# Mutations in an antibody Fv against an Actinomycetes DUF402 domain-containing protein

Target, the DUF402 domain-containing protein: MRCYWDEDDIWFHFEVNAEGWVTRQIELQGPELTPIAAASLDEDDHRFGMTAELPVQEWEGHDPEQLTAEEFEQLWDMARRQIAARPA

Starting Fv, with heavy (HC) and light (LC) chains each numbered sequentially: VH: EVQLVQSGAEVKKPGSSVKVSCKASGYNFTNYSIHWVRQAPGQGLEWIGEILPAFDKTNYNQKFKDRATLTVDKSTSTAYMELSSLRSEDTAVYYCARFKFDFPPSAAFDIWGQGTLVTVSS VL: DIQMTQSPSSVSASVGDRVTITCKASQGIYKYLAWYQQKPGKSPKLLIYAASKLASGVPSRFSDSGSGTDFTLTISSLQPEDFATYFCQQVWSRGFTFGGGTKVEIK

This is the structural model for those sequences.
């Protein structure tokens, strides 16, 4: 699913498991959709950020749009490559 | 009301261990990570580690990973921090705190326990 | 770990003054920075979530700005209850590093 945060012009993309936990998270900012985060629940790497740590059923209002698994994987691969290529 | 209530102050000898409790109420305990932070007298805040009760998943500050143990008891909604091999420099106030990170994007330690003073004296 | 450098370490101010506290991250953390207030003998209290969201009950005289590495907390008109120590914290990555604190004192 994806949600828009208009205050900072960020699209949040979430892979959610059956229990409602975010397992992967992609954040794209601005009109160029520049990747700023591509985090996995099981990873601790400063380059990619963190996933949300509250199940989506406990969130106080969001306006989700659905994504296919293929759409999510394409964004994930692009975001991981672009963030990994940035100078430290 | 959302609360974290910690166990009372402790005085310990060097080389011993301490176990501090943090009882949660007013929210779904298993869905939020609990973090432990200490503050030595007159000093800043130092992150010790976290536990996510839903998975018993822990992450530790590398400085503490050999001495600190974080656990939970889901049946009592209580988190525990045990610190072993105590030294005088471990004298501090120890806090538990709840981490909230969701959408809309708000990330912070939003609720803190009242603190537990641990004094280590030789 | 991401280091957080906070300045000044203390500031002496009067009621009604504008107070500015700065915090610098050793690497980019986008907007993932939170602010806390701590009064003597008390636990820290959340003022501002990451992405500049004021916590419930926090007066509008508190605001923050910044992105990337350089961040500012502003108290637009200091009140008697605002004399405290203030901490920034990065919440971008595990480590959750705090700044060294800024003590706001009565002039």
């Amino acid at each position: 699913m994806r949600c828009y945060w208009d205050e900072d012009d960020i699209w949040f993309h979430f892979e959610v498991n059956a229990e409602g936990w975010v397992t992967r998270q992609i954040e794209l900012q601005g009109p160029e959709l520049t990747p700023i985060a591509a985090a996995s629940l099981d990873e601790d790497d400063h380059r990619f950020g963190m996933t949300a740590e509250l199940p989506v059923q406990e969130w106080e209002g969001h306006d989700p749009e659905q994504l296919t698994a293929e759409e999510f994987e394409q964004l994930w691969d692009m975001a991981r490559r672009q963030i990994a290529a940035r100078p430290a | 009301e959302v609360q974290l209530v910690q166990s009372g102050a402790e005085v310990k000898k060097p080389g011993s261990s301490v176990k501090v409790s943090c009882k949660a109420s007013g929210y779904n305990f298993t869905n939020y990570s609990i973090h432990w932070v200490r503050q030595a007298p007159g000093q800043g805040l130092e992150w010790i580690g976290e536990i996510l009760p839903a998975f018993d998943k822990t992450n530790y500050n590398q400085k503490f990973k050999d001495r600190a143990t974080l656990t939970v008891d889901k049946s009592t909604s209580t988190a525990y921090m045990e610190l072993s091999s105590l030294r005088s420099e471990d004298t501090a106030v120890y806090y538990c705190a709840r981490f909230k990170f969701d959408f809309p994007p708000s990330a912070a330690f939003d609720i803190w326990g009242q603190g537990t003073l641990v004094t280590v004296s030789s | 770990d991401i280091q957080m450098t906070q300045s000044p370490s203390s500031v002496s101010a009067s009621v009604g003054d504008r107070v500015t506290i700065t915090c610098k991250a050793s690497q980019g953390i986008y907007k993932y920075l939170a602010w806390y207030q701590q009064k003597p003998g008390k636990s820290p209290k959340l003022l501002i979530y990451a992405a500049s969201k004021l916590a419930s009950g926090v007066p509008s005289r508190f605001s923050d700005s910044g992105s990337g590495t350089d961040f500012t907390l502003t108290i637009s008109s200091l009140q008697p209850e605002d004399f405290a120590t203030y901490f920034c914290q990065q919440v971008w990555s595990r480590g959750f590093t705090f700044g060294g604190g800024t003590k706001v004192e009565i002039k």

All structures and binding outcomes described here were computed, not measured.

## 1. LC F96→E

LC F96, in CDR-L3, rested against target M50. Predicted binding was weaker with glutamate, and the mutation was dropped. The new side chain only grazed M50, probably because a carboxylate is a poor partner for nonpolar methionine.

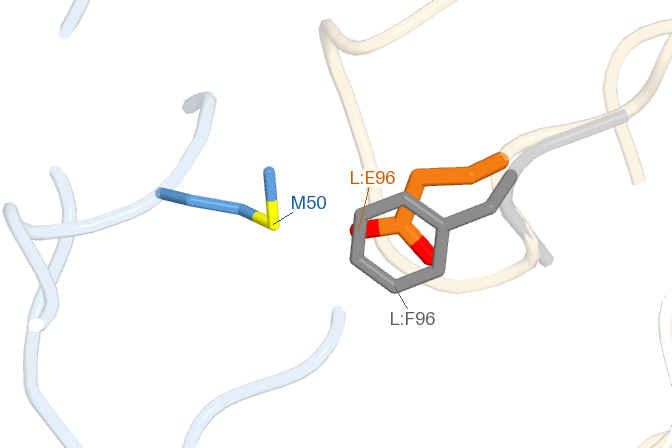
LC F96→E beside target M50, with the old side chain in gray, the new one in orange and the target in blue. The close-ups each come from a single predicted structure, whose polar contacts are dashed; a bond that most other predictions lack is treated as absent in the text.

## 2. HC F101→Y

HC F101, in CDR-H3, lay along target M50, T51 and A52, its backbone hydrogen-bonded to that of E53. Tyrosine made predicted binding stronger and entered the parent sequence.

It kept those contacts and added hydrogen bonds to target Q25 and the backbones of M50 and L54, although HC N31 lost its packing against target E58. The hydroxyl likely satisfied polar groups that phenylalanine could not.

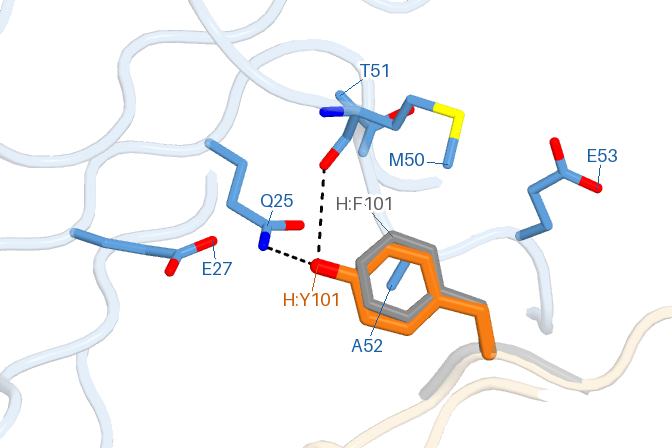
HC F101→Y among target Q25, E27 and M50 through E53.

## 3. HC P105→E

HC P105, in CDR-H3, sat against target W5 and F12. This variant had much weaker predicted binding than the parent sequence and was discarded.

Glutamate lost F12 and only brushed W5. Other contacts shifted, and a new salt bridge from LC K53 to target E7 did not compensate. Proline probably both suited the aromatic surface and held the loop in shape.

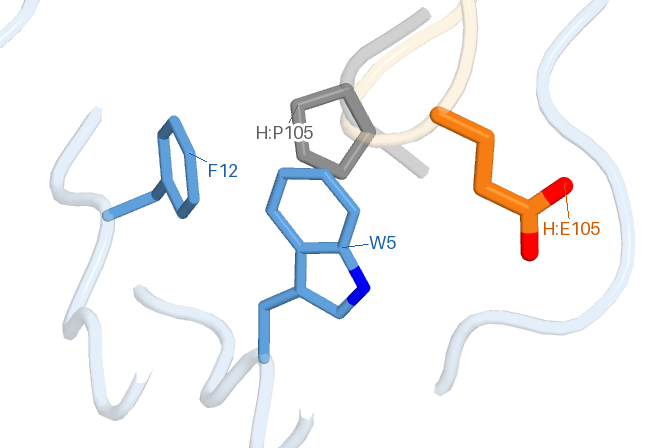
HC P105→E next to target W5 and F12.

## 4. LC K31→R

LC K31, in CDR-L1, leaned on target D8 and formed a salt bridge with it. Predicted binding was essentially unchanged, so lysine stayed. Arginine reproduced both interactions, suggesting that either positive side chain served.

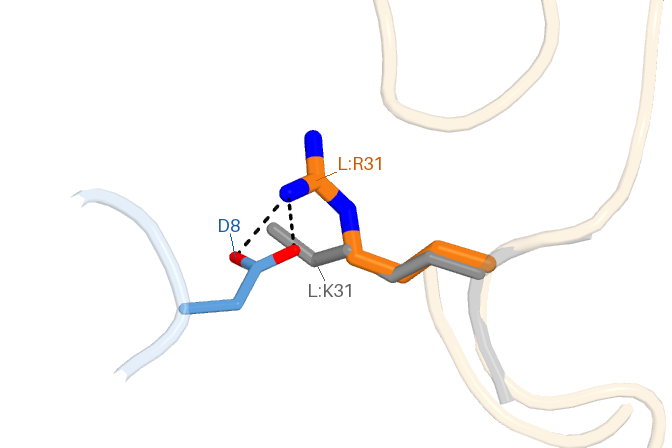
LC K31→R beside target D8.

## 5. HC N31→Y

HC N31, in CDR-H1, touched target P55 and hydrogen-bonded to E58. Tyrosine left predicted binding about the same and was not kept. Its ring lay against target L54, P55 and E58, and the added packing may have just offset the lost hydrogen bond.

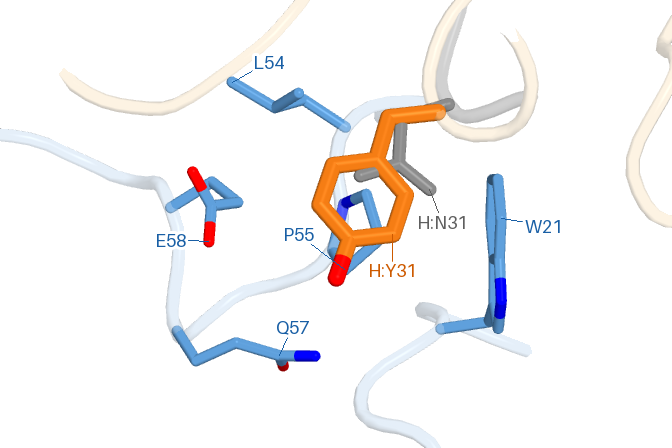
HC N31→Y near target L54, P55 and E58.

## 6. HC D102→Q

HC D102, in CDR-H3, contacted target L54 and W59. Predicted binding was stronger with glutamine, which joined HC Y101 in the parent sequence.

Glutamine retained both contacts and reached target E60, touching it and hydrogen-bonding to its backbone. HC N31 also regained its packing against target E58. The extra length probably helped, as may the removal of a negative charge near acidic target residues.

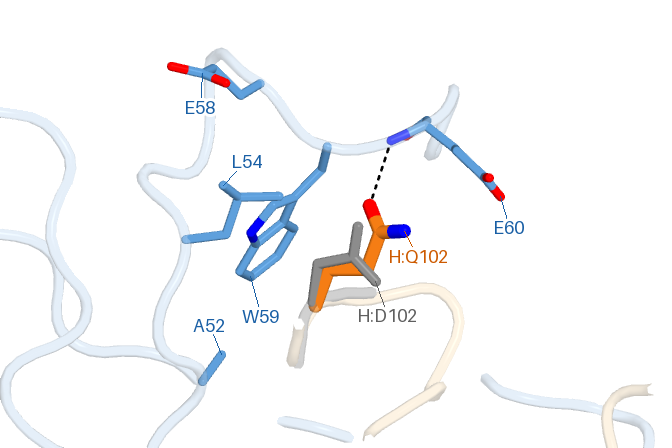
HC D102→Q with target L54, E58, W59 and E60.

## 7. HC Y101→D

HC Y101 covered target M50 through A52 and hydrogen-bonded to Q25 and the nearby target backbone. Aspartate gave weaker predicted binding, so tyrosine remained.

The A52 contact and the backbone pairing with target E53 and L54 survived, but the interactions with Q25, M50 and T51 disappeared. HC F99 also lost target M50. Taken with variant 2, this suggested that the ring supplied useful packing and the hydroxyl added to it.

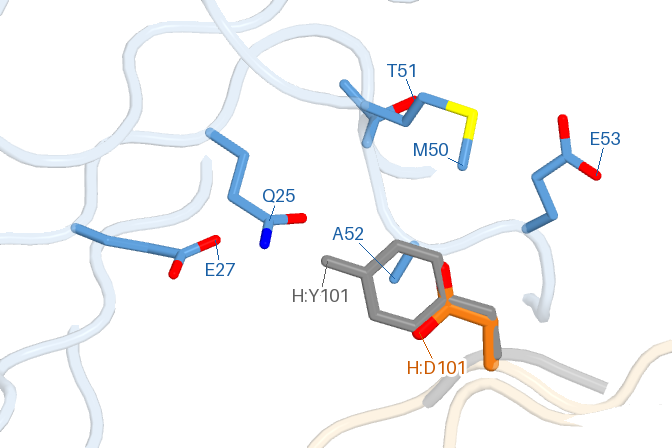
HC Y101→D among target Q25, E27 and M50 through E53.

## 8. HC T30→Y

HC T30, in CDR-H1, made only glancing contact with target W21. There was no appreciable change in predicted binding, and threonine was retained. Tyrosine found no lasting partner, consistent with a position at the fringe of the interface.

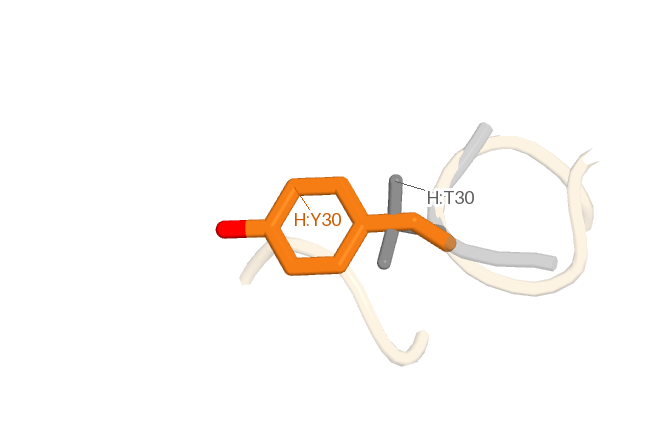
HC T30→Y, with no target residue near enough to draw.

## 9. HC F55→I

HC F55, in CDR-H2, lay against target W21. The variant was about level with the parent sequence in predicted binding and was set aside. Isoleucine touched target L41 instead, so one hydrophobic contact apparently stood in for another.

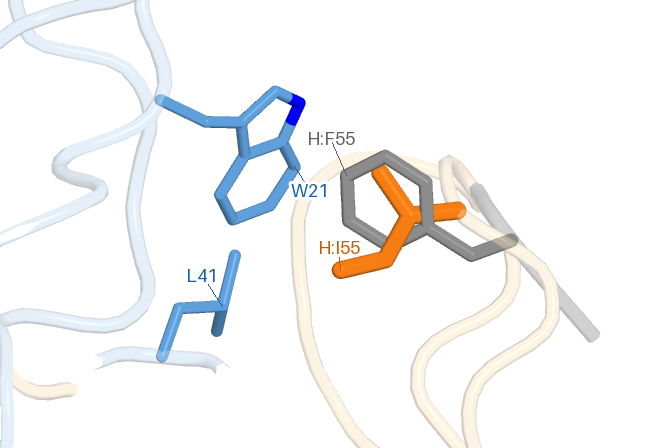
HC F55→I near target W21 and L41.

## 10. HC F99→N

HC F99, in CDR-H3, pressed against target M50 and E53. Predicted binding became much weaker, and the mutation was rejected. Asparagine made no persistent target contact, and the Fv was modelled in a different pose. The small polar amide probably could not fill the space left by the ring.

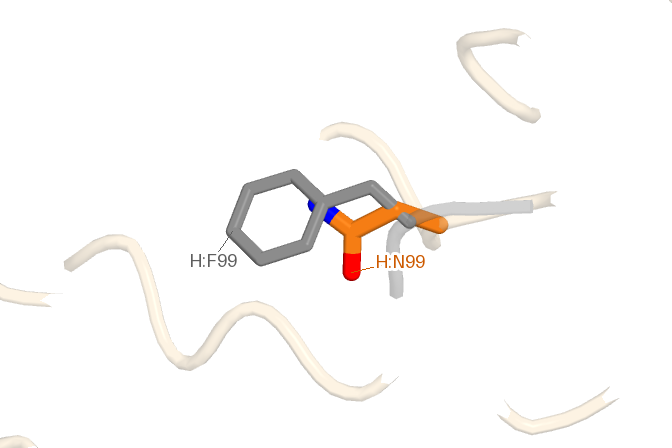
HC F99→N, with the old binder overlaid on the new pose and no target residue near enough to draw.

## 11. HC F99→H

Histidine next replaced the same phenylalanine, which had contacted target M50 and E53. The result was much weaker predicted binding, and phenylalanine stayed.

The complex could not be modelled with confidence, so no new contacts could be interpreted. Together with asparagine, this suggested a need for hydrophobic bulk that a smaller, more polar ring did not meet.

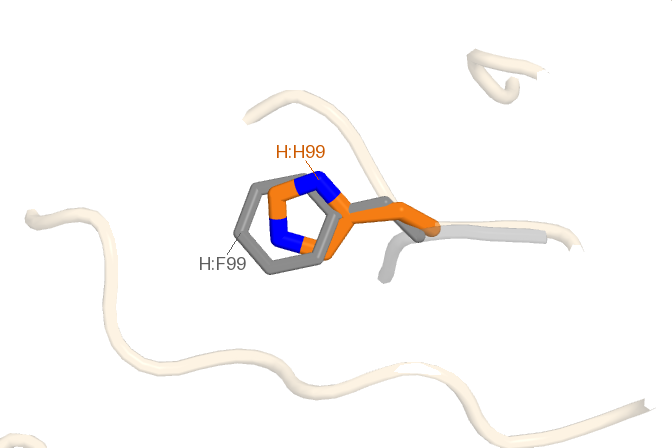
HC F99→H, with the old binder overlaid on the new pose and no target residue within drawing range.

## 12. HC F55→Y

HC F55, the CDR-H2 ring against target W21, gained a hydroxyl. Predicted binding hardly moved, and the parent sequence stood. Tyrosine kept the W21 contact without adding a hydrogen bond. As with isoleucine, a largely hydrophobic side chain seemed sufficient.

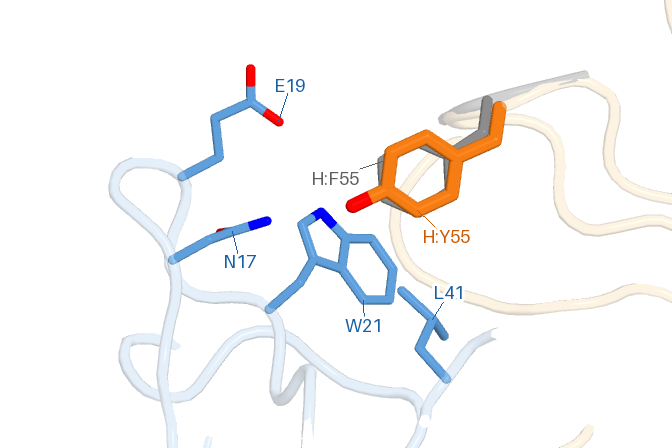
HC F55→Y with target N17, E19, W21 and L41.

## 13. HC L52→Y

HC L52, in CDR-H2, also touched target W21. Tyrosine gave comparable predicted binding and was not adopted. It left W21 to lie against target E53 and hydrogen-bond to it, while HC N31 lost its hold on target E58. These gains and losses may have cancelled.

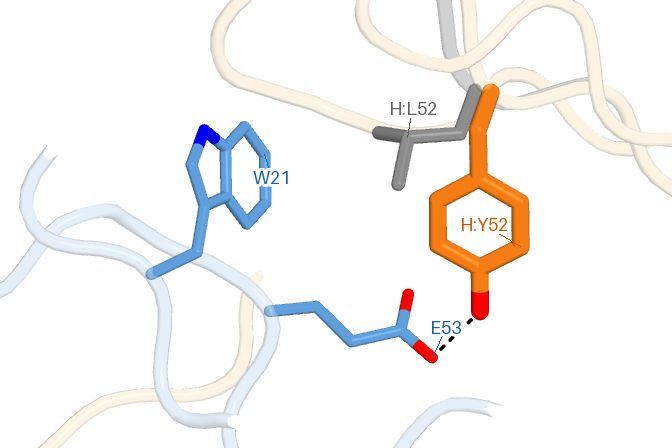
HC L52→Y near target W21 and E53.

## 14. LC R94→D

LC R94, in CDR-L3, contacted target D44 and M50 and formed a salt bridge with E53. Reversing its charge made predicted binding much weaker, so arginine was kept.

Aspartate lost those interactions, instead touching target H46 and hydrogen-bonding to its backbone, close to the negative D45. HC Y101 also lost its hydrogen bond to target M50. The missing salt bridge and the new repulsion were the likely causes.

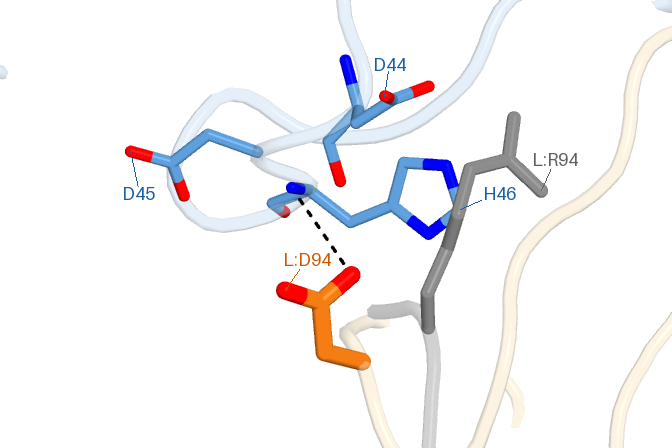
LC R94→D with target D44, D45 and H46, the old binder overlaid on the new pose.

## 15. LC A51→F

LC A51, in CDR-L2, had no consistent contact with the target. With phenylalanine, predicted binding was stronger, and the mutation was carried forward.

The ring reached target I10 and F12, probably covering hydrophobic surface that alanine was too short to use. Elsewhere, LC Q27 settled against target H46 and took over from LC S93 in hydrogen-bonding to its side chain.

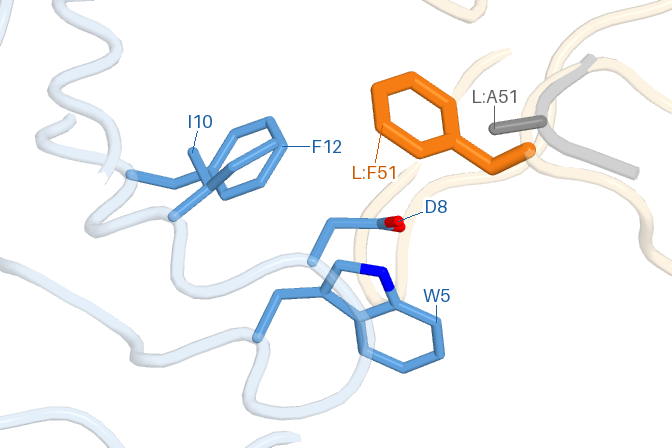
LC A51→F with target W5, D8, I10 and F12.

## 16. HC N31→D

HC N31 still touched target P55 and hydrogen-bonded to E58. Predicted binding with aspartate was much the same, and asparagine stayed.

Aspartate kept the P55 contact but traded the hydrogen bond for a like charge near E58, while LC F51 gained contact with target W5. The contacts did not clearly explain why this was tolerated.

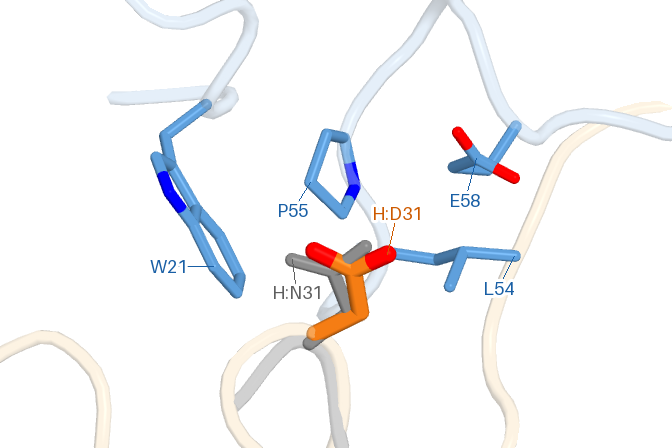
HC N31→D near target W21, L54, P55 and E58.

## Final design

The best design carried HC F101→Y, HC D102→Q and LC A51→F. Its predicted binding was much stronger than that of the starting Fv, and its interface was modelled with confidence.

Final sequence: VH: EVQLVQSGAEVKKPGSSVKVSCKASGYNFTNYSIHWVRQAPGQGLEWIGEILPAFDKTNYNQKFKDRATLTVDKSTSTAYMELSSLRSEDTAVYYCARFKYQFPPSAAFDIWGQGTLVTVSS VL: DIQMTQSPSSVSASVGDRVTITCKASQGIYKYLAWYQQKPGKSPKLLIYAFSKLASGVPSRFSDSGSGTDFTLTISSLQPEDFATYFCQQVWSRGFTFGGGTKVEIK

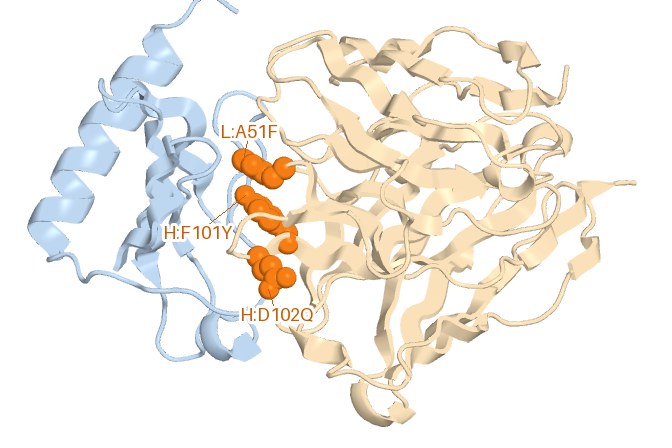
The final complex, with the target in pale blue, the Fv in pale orange and the mutated side chains as orange spheres.

## What the predictions favored

The predictions favored a hydrophobic core built around CDR-H3. Target M50 was best served by phenylalanine at HC 99 and LC 96, and by tyrosine at HC 101, which combined packing with hydrogen bonds. The surface around target W5, I10 and F12 suited proline at HC 105 and phenylalanine at LC 51. HC F103 and LC W92 also made broad contacts, though neither was mutated.

Near the target's acidic residues, the models preferred neutral glutamine to aspartate at HC 102, and positive arginine at LC 94 opposite target E53. HC 30, 31, 52 and 55 and LC 31 tolerated the substitutions tried but offered no gain.

The changes to avoid, by these predictions, were charged or smaller polar side chains in place of the core rings, glutamate in place of HC P105, and a negative charge at LC 94.